# Reading a nanobody interface, swap by swap

The target is a DUF148 domain-containing protein from Loa loa: MEVPVMKNNLTKELVLFTLYATISPTFGLNCEAWTEDDYPPFIPEAEEAREEYCGLVDNPELSRNELNDMIKKWGAKYGVLDQYEEYLEEEMRYENMSYEIFKEKVINSSKSERVKEVALGIIKLTADGNVSQNMVASKIDEVMDELDQTEWNEFVEVLMMLGEQMIVEVLENDNDGIGKENDTEKDNDKILIVN

The binder starts as this nanobody: DVQLVESGGGLVQAGGSLRLSCAASGFTVSHAIMYWGRQAPGKGREWVSDIMPNSDFTYYASSVKGRFTISRDNAKNTLYLQMNNLKPEDTALYYCVKIRQGYIGKGAAVWGQGTQVTVSS

Folding the sequences together gives this model.
């Protein structure tokens, strides 16, 4: 075991960030800091539409199901409902596939059985469409209190492993590059639809 | 348009050092998850190191930990990879990557063209 991972607000925020970058990425992860390329193409360029969208995806009181319903209303207001529904279908497909990969990664890790059980529970909770970001944050507080330092170090390492796995999946499955189209796969920007 | 331009690669003897640069335009480097990847001849693409929008958190693949250091210069909007104690197995095309935060799955990564690092024994 190397350096202990501190049990404090900074590491709690890292854990939450990682969960919502991997397990339930629809939430905005500080949408106000997004640059132009971060916005899915269906989101109108109008400042009002973007501000309203970011207010929804960054709201920690919303569950995933509540968020999806509110984005549908926003999409109807700004004439992009059909495009959002297509985005949501693709999003759910990737999330379901990734969720199974993440579970297998935790199960097959060298971590203690208690840490695996806690991590799988947090992953399941984060994926639950009726659970808000604030509910997950409260559960992380409980985990911080319950795990000893060694177990906490292992738990944080599991979360970092999920983040790394997400990057590996993006690298292995991405056929788009910036600049030149020199890879062996077709260049195809089908992830997010402007139509 | 987002653009990533890597530089600083070259031929170096084993045990040597190189510093790679990734000049970014079209977005602010300090607000993004940035990472370095590499692709060795005949191998798949490999994650090397990443840095979170918060500069307190950097991560490394086990094969480079203790030898490589990722950093950024916000004033120059540039990402760096300091590579020390280079080994022949570090020979690869090195590229920087930005994650598009509103994208999920395919198309989420923005890549540079890469810079070649060749380590001779």
């Amino acid at each position: 075991m190397e350096v202990p991972v501190m049990k404090n607000n900074l590491t709690k925020e890292l854990v939450l960030f990682t969960l919502y970058a991997t397990i339930s990425p629809t939430f905005g992860l500080n949408c106000e800091a997004w640059t132009e390329d971060d916005y899915p193409p269906f989101i109108p360029e109008a400042e009002e539409a973007r501000e309203e969208y970011c207010g929804l995806v960054d709201n920690p009181e919303l569950s995933r199901n509540e968020l999806n319903d509110m984005i549908k209303k926003w999409g109807a207001k700004y004439g992009v409902l059909d495009q959002y529904e297509e985005y949501l279908e693709e999003e759910m497909r990737y999330e379901n596939m990734s969720y199974e990969i993440f579970k297998e990664k935790v199960i097959n890790s060298s971590k203690s059985e208690r840490v695996k059980e806690v991590a799988l529970g947090i992953i399941k909770l984060t994926a639950d469409g009726n659970v808000s970001q604030n509910m997950v944050a409260s559960k992380i507080d409980e985990v911080m209190d319950e795990l000893d330092q060694t177990e906490w170090n292992e738990f944080v390492e599991v979360l970092m492993m999920l983040g790394e796995q997400m990057i590996v999946e993006v690298l292995e499955n991405d056929n788009d590059g910036i600049g030149k189209e020199n890879d062996t796969e077709k260049d195809n920007d089908k992830i997010l639809i402007v139509n | 348009d987002v653009q990533l331009v890597e530089s600083g690669g070259g031929l170096v003897q084993a045990g040597g050092s190189l510093r790679l640069s990734c000049a970014a335009s079209g977005f602010t480097v300090s607000h993004a998850i940035m990472y370095w990847g590499r692709q060795a001849p005949g191998k798949g693409r490999e994650w090397v190191s990443d840095i979170m929008p918060n500069s307190d958190f950097t991560y490394y693949a086990s094969s480079v930990k203790g030898r490589f250091t990722i950093s950024r210069d916000n004033a120059k909007n540039t990402l760096y990879l300091q590579m020390n104690n280079l080994k022949p197995e570090d020979t690869a095309l090195y590229y920087c990557v930005k994650i598009r935060q509103g994208y999920i799955g395919k198309g989420a990564a923005v890549w540079g063209q890469g810079t070649q690092v060749t380590v001779s024994s």

The site has an acidic stretch at target Asp37 and Asp38, a helix carrying Tyr87, Glu91 and Tyr94, and a largely hydrophobic face including Leu14, Phe17, Ile167 and Leu171. The binder's CDR3 loop reaches the first two, while CDR1, CDR2 and the framework cover the third.

Every structure and binding effect here is computed, and nothing has been measured. Numbering runs sequentially along each chain, following no antibody scheme.

## CDR3 and the acidic stretch

What happens to affinity when the binder takes I99F, G102Y and K106L? Ile99 grazes target Asp38 and Val170, Gly102 makes backbone hydrogen bonds to Asp38 and Tyr87, and Lys106 brushes Asn173. Predicted affinity falls, so we keep the starting design. Phe99 meets target Met166 and Val170, and Leu106 meets Tyr94. Tyr102 lies along target Asp38 to Pro41 without the glycine's bonds. Bulk may distort the loop, though no single swap can be blamed.

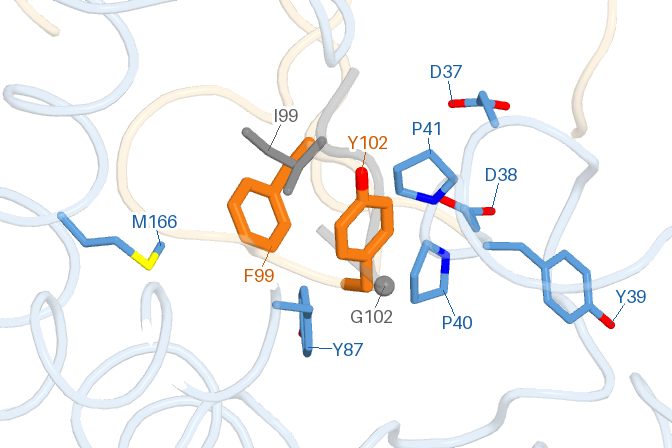
G102Y and I99F near target Asp38, Pro40, Tyr87 and Met166, with old side chains gray, new ones orange and target residues blue. These views use one predicted model apiece and draw its polar contacts as dashes; the description keeps to bonds found in a majority of the models.

## CDR1 and its neighbors

Binder Tyr35 rests against target Ile167 and Leu171. Does binding go down after Y35V? No, it is predicted to go up, and this becomes the best design so far. Valine keeps only Ile167, but the binder resettles: its Trp47 reaches target Val168, its Asp50 reaches Ile167, and its Lys98 hydrogen-bonds to Thr35. The large ring probably obstructed a better fit.

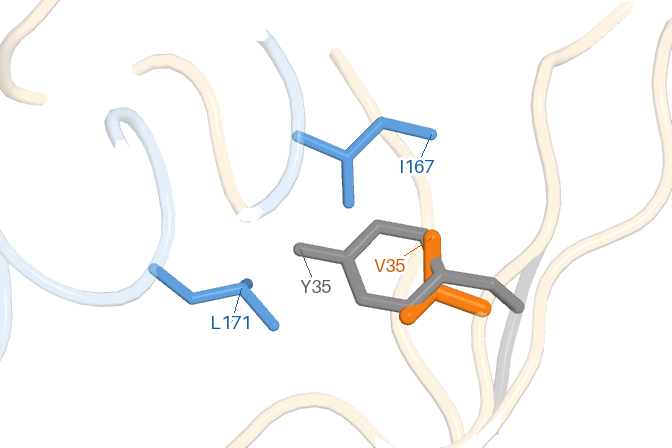
Y35V beside target Ile167 and Leu171.

What is the verdict on H31N, where the histidine touches target Ala33? No real change is predicted, and like every level result, it is not carried forward. Asparagine keeps that contact, which apparently needs no ring.

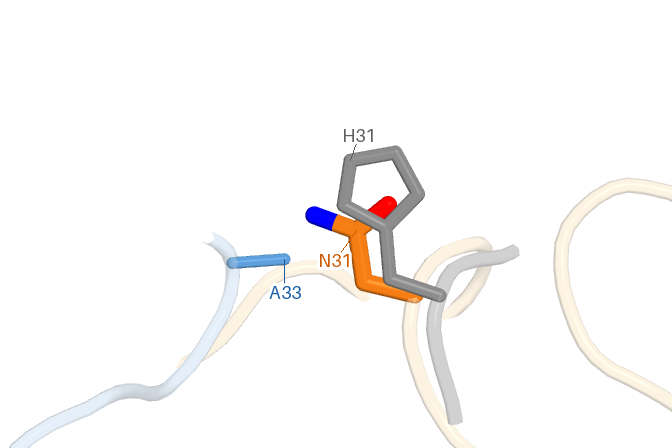
H31N beside target Ala33.

Binder Phe27 touches target Thr35, Ile33 sits against Phe17 and Ile167, and Asn54 skims Leu10. True or false: F27V, I33V and N54S together change binding very little? True, by prediction. Val27 moves to target Asp37, Ser54 has no lasting partner, and Val33 keeps both hydrophobic contacts, which may be enough.

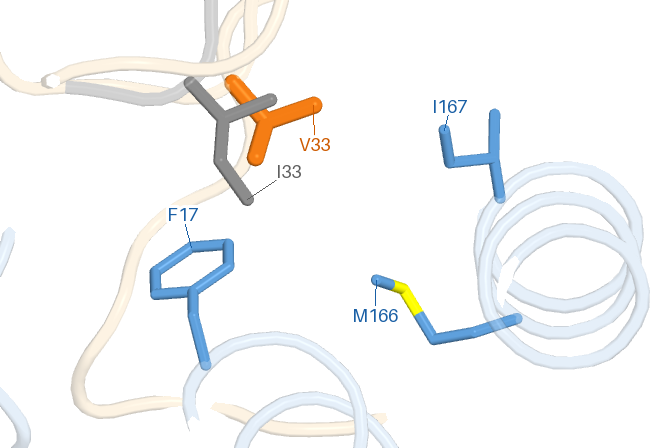
I33V among target Phe17, Met166 and Ile167.

## Across CDR3 and the hydrophobic face

Does binding get worse or better with R100D, I104W and G105F? Binder Arg100 forms a salt bridge with target Asp37, Ile104 lies against Tyr87, Glu91 and Tyr94, and Gly105 makes only glancing contact. Worse, the prediction says. The new rings find plenty of surface, including target Pro25 and Tyr94, but Asp100 puts negative charge beside Asp37 and Asp38. Repulsion is a likely cost, although the rings may share the blame.

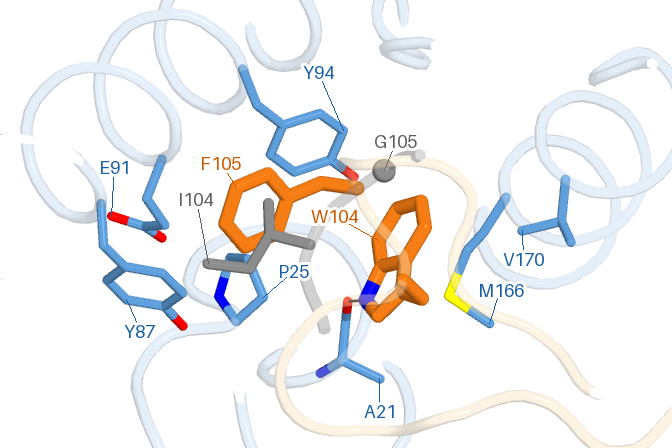
I104W and G105F among target Ala21, Pro25, Tyr87 and Tyr94.

Binder Phe57 contacts target Val5, Thr11 and Leu14. What does F57Y do to affinity? Computed affinity holds steady. Tyrosine retains only Leu14, suggesting that the other contacts contribute little.

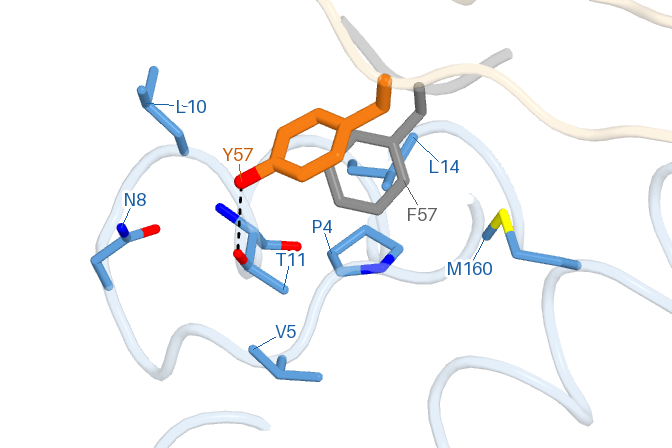
F57Y near target Val5, Thr11 and Leu14.

Binder Val35 touches target Ile167, Tyr103 covers Asp38, Pro40 and Pro41, and Lys106 meets Asn173 and pairs with Asp176. Does binding drop with V35Y, Y103G and K106H? Yes, predicted binding drops sharply. Tyr35 regains target Leu171, while Gly103 and His106 scarcely reach the target. Restoring the less favored tyrosine while stripping CDR3 contacts probably compounds the loss.

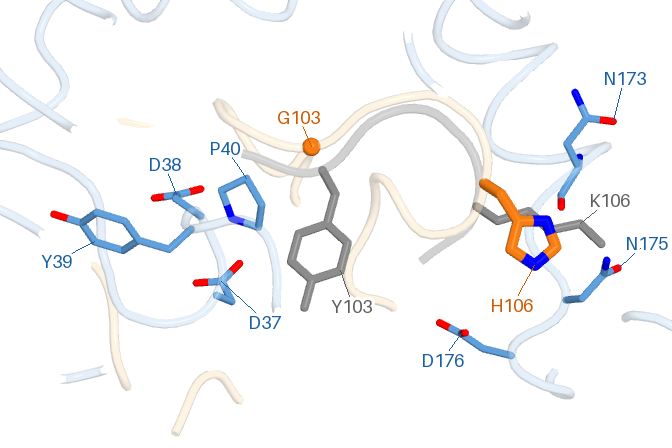
K106H and Y103G with target Asp38, Pro40, Asn173 and Asp176.

How should we judge Y103H, replacing that same ring over target Asp38, Pro40 and Pro41? It makes no real difference to modelled binding. Histidine stays on Asp38 and hydrogen-bonds to the backbone of target Asp37 and Tyr39, perhaps offsetting the lost proline contacts.

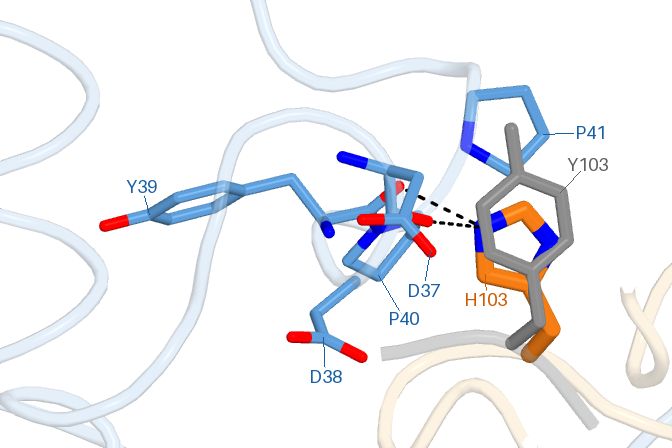
Y103H beside target Asp37 through Pro41.

Binder Ala108 touches target Val170, which Gly105 and Ala109 only graze. Is it true that G105M, A108E and A109N leave binding much as it was? It is, according to the prediction. Met105 gains target Glu91, Tyr94 and Ile191, and Asn109 hydrogen-bonds to Asp174, but Glu108 gives up Val170. Gains and losses may cancel.

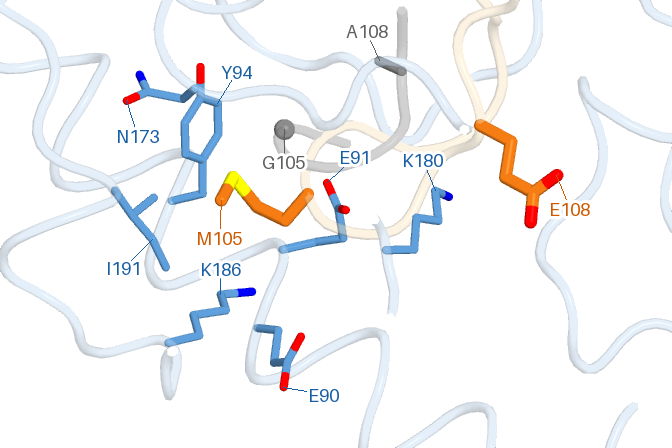
G105M and A108E with target Glu91, Tyr94 and Ile191.

Does binding improve or suffer with P53Y, K98T and I104F? Binder Pro53 touches target Phe17, Lys98 bonds to Thr35 and bridges Asp37 and Asp38, and Ile104 leans on the target's Glu91 helix. Binding is predicted to be far worse. Tyr53 keeps Phe17 and Phe104 stays on the helix, but Thr98 holds nothing steadily, and binder Val2 and Phe27 lose their grip nearby. The missing positive charge is the leading suspect, though it is not tested alone.

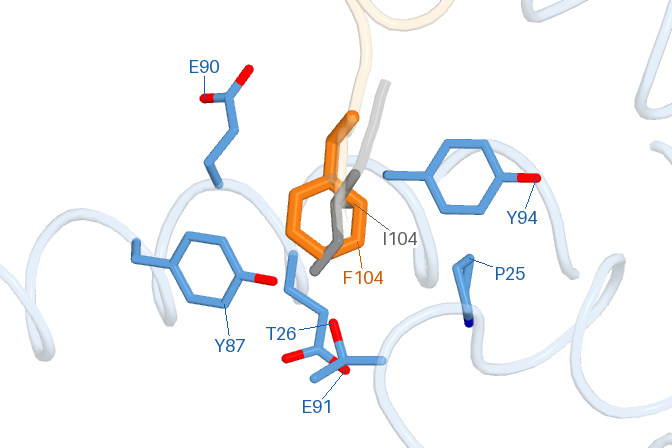
I104F against target Pro25, Tyr87, Glu90 and Glu91.

Binder Phe27 contacts target Thr35, Asn54 brushes Leu10, and Arg100 pairs with Asp37. Where does affinity go with F27N, N54S and R100A? It is expected to hold steady. All the replacements touch the target only lightly, so the arginine's salt bridge looks dispensable, perhaps because binder Lys98 still serves the acidic stretch.

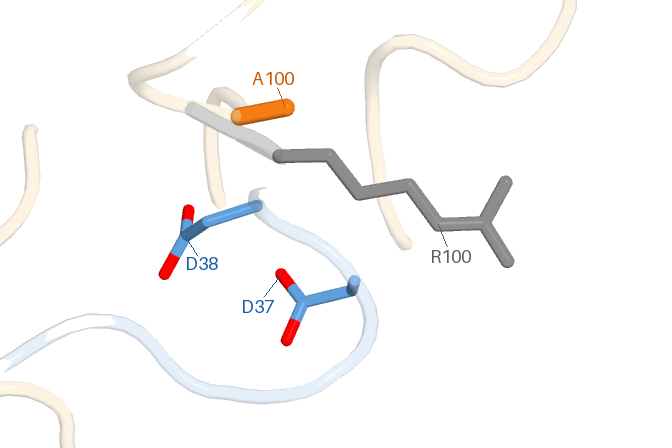
R100A beside target Asp37 and Asp38.

Binder Gly105 just reaches target Tyr94, Val170 and Asn173. Does G105N lower binding? No, predicted binding stays level. Asparagine settles against Tyr94 and Val170, so there seems to be room here, with little reward for filling it.

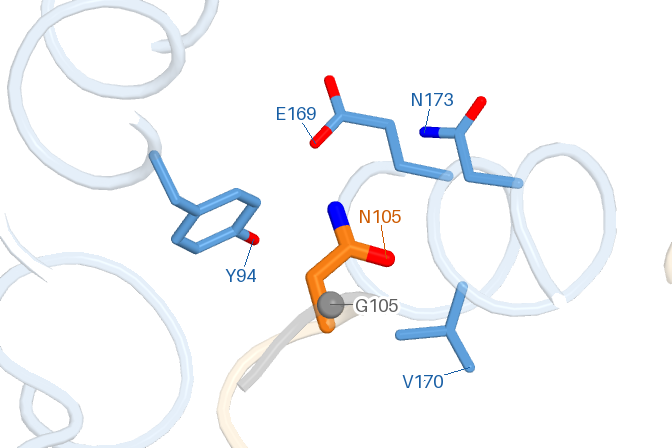
G105N near target Tyr94, Val170 and Asn173.

What is the verdict on I33T, V35Y and Y103H? Binder Ile33 touches target Phe17 and shares Ile167 with Val35, while Tyr103 covers Asp38 and the nearby prolines. Unfavorable: weaker binding is predicted. His103 again bonds to the target backbone and Tyr35 touches Ile167, but binder Thr33 and Asp50 lose that residue. Since Y103H alone is neutral, suspicion falls on Tyr35, possibly along with the more polar Thr33.

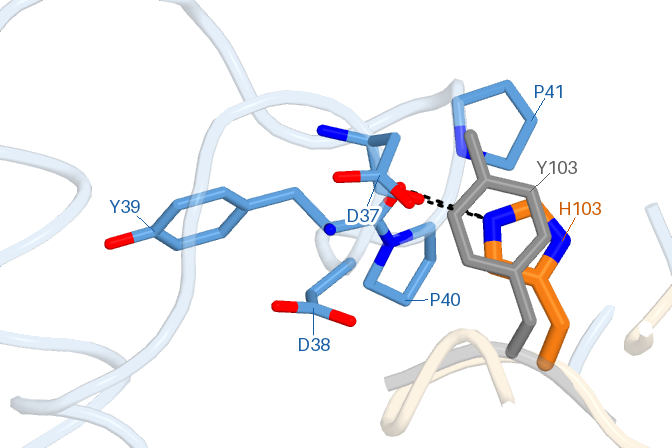
Y103H with target Asp37, Tyr39 and Pro41.

## Along the Ile167 helix

Binder Tyr59 rests on target Met160. True or false: Y59R hardly alters binding? True, as modelled. Arginine keeps Met160, bonds to its backbone, and adds target Gly163 and Glu164. The contacts do not explain why this brings no gain.

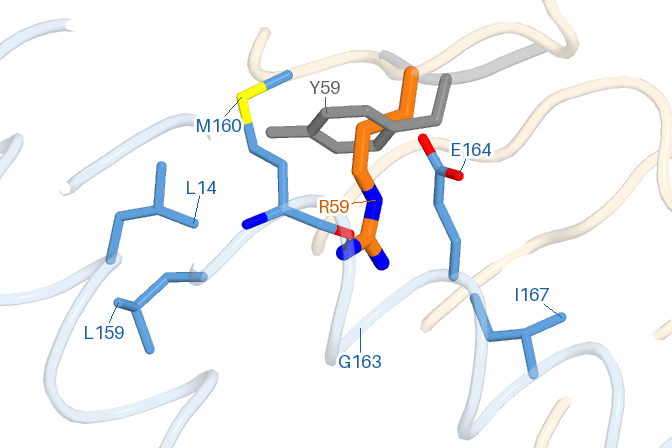
Y59R beside target Met160, Gly163 and Glu164.

Binder Val35 sits against target Ile167. Can you tell whether binding tightens or loosens with V35I? Most likely neither, the prediction says. Isoleucine holds the same contact, suggesting that either branched aliphatic side chain fits where tyrosine is awkward.

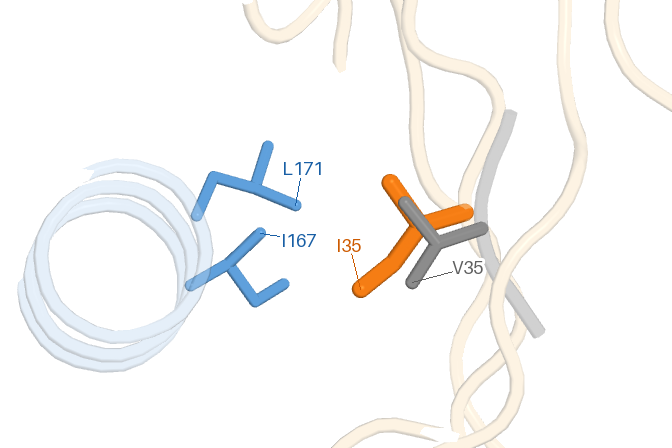
V35I beside target Ile167 and Leu171.

## CDR3 and the base of CDR2

What happens to affinity with R100N, given the arginine's salt bridge and hydrogen bond to target Asp37? Predicted affinity stays put. Asparagine preserves the bond to the Asp37 backbone, although binder Lys98 loses its bonds to Thr35 and Asp37. A neutral residue again seems acceptable here.

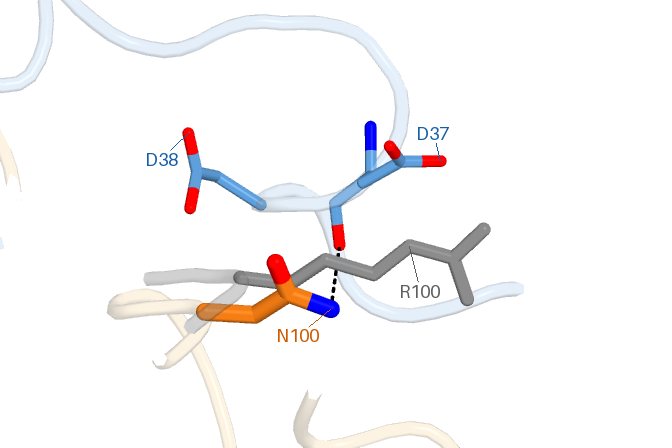
R100N beside target Asp37 and Asp38.

Binder Asp50 touches target Ile167, Ile104 contacts Tyr87, Glu91 and Tyr94, and Lys106 reaches Asn173 and Asp176. Does binding go down with D50F, I104N and K106T? No, it is predicted to rise above the best design so far, and all three swaps are kept. Phe50 spreads over target Gly163, Glu164 and Ile167, Asn104 hydrogen-bonds with Glu91, and Thr106 with Tyr94. Trading an acid for a ring probably suits a hydrophobic patch beside a glutamate, and the new hydrogen bonds may help, but this round cannot divide the credit.

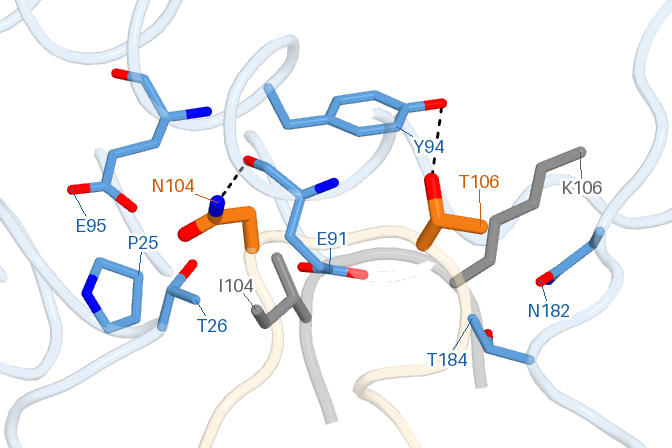
I104N and K106T near target Glu91 and Tyr94.

## The whole interface

The best design overall carries Y35V, D50F, I104N and K106T, and is predicted to bind far better than the start, with a confidently modelled interface: DVQLVESGGGLVQAGGSLRLSCAASGFTVSHAIMVWGRQAPGKGREWVSFIMPNSDFTYYASSVKGRFTISRDNAKNTLYLQMNNLKPEDTALYYCVKIRQGYNGTGAAVWGQGTQVTVSS

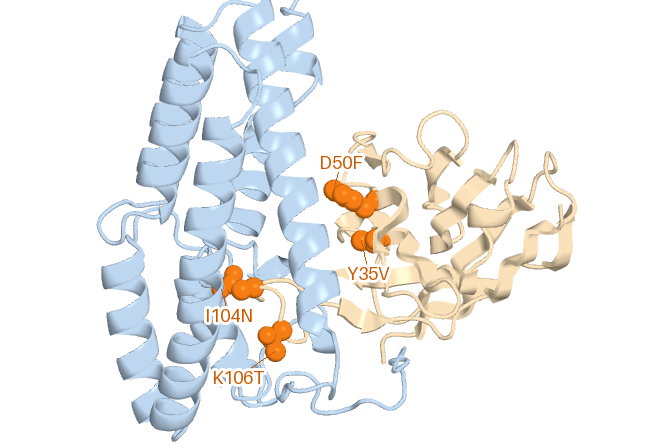
The final complex, with the target pale blue, the binder pale orange and side chains that differ from the start as orange spheres.

So what does this target want? Against its Ile167 helix, the predictions favor valine or isoleucine at binder position 35, where Y35V is the only gain traced to a single swap. They also favor, as a set, an aromatic residue at 50 and small hydrogen-bonding side chains at 104 and 106, the latter pair facing target Glu91 and Tyr94.

At the acidic stretch, they favor keeping the binder's positive Lys98, its flexible Gly102 and a ring, tyrosine or histidine, at 103, although the case against losing these comes from combined swaps. They argue against tyrosine at 35 and, less directly, against negative charge at 100 or several bulky additions to CDR3 at once. Extra contacts alone, as at binder positions 59 and 105, do not raise predicted affinity.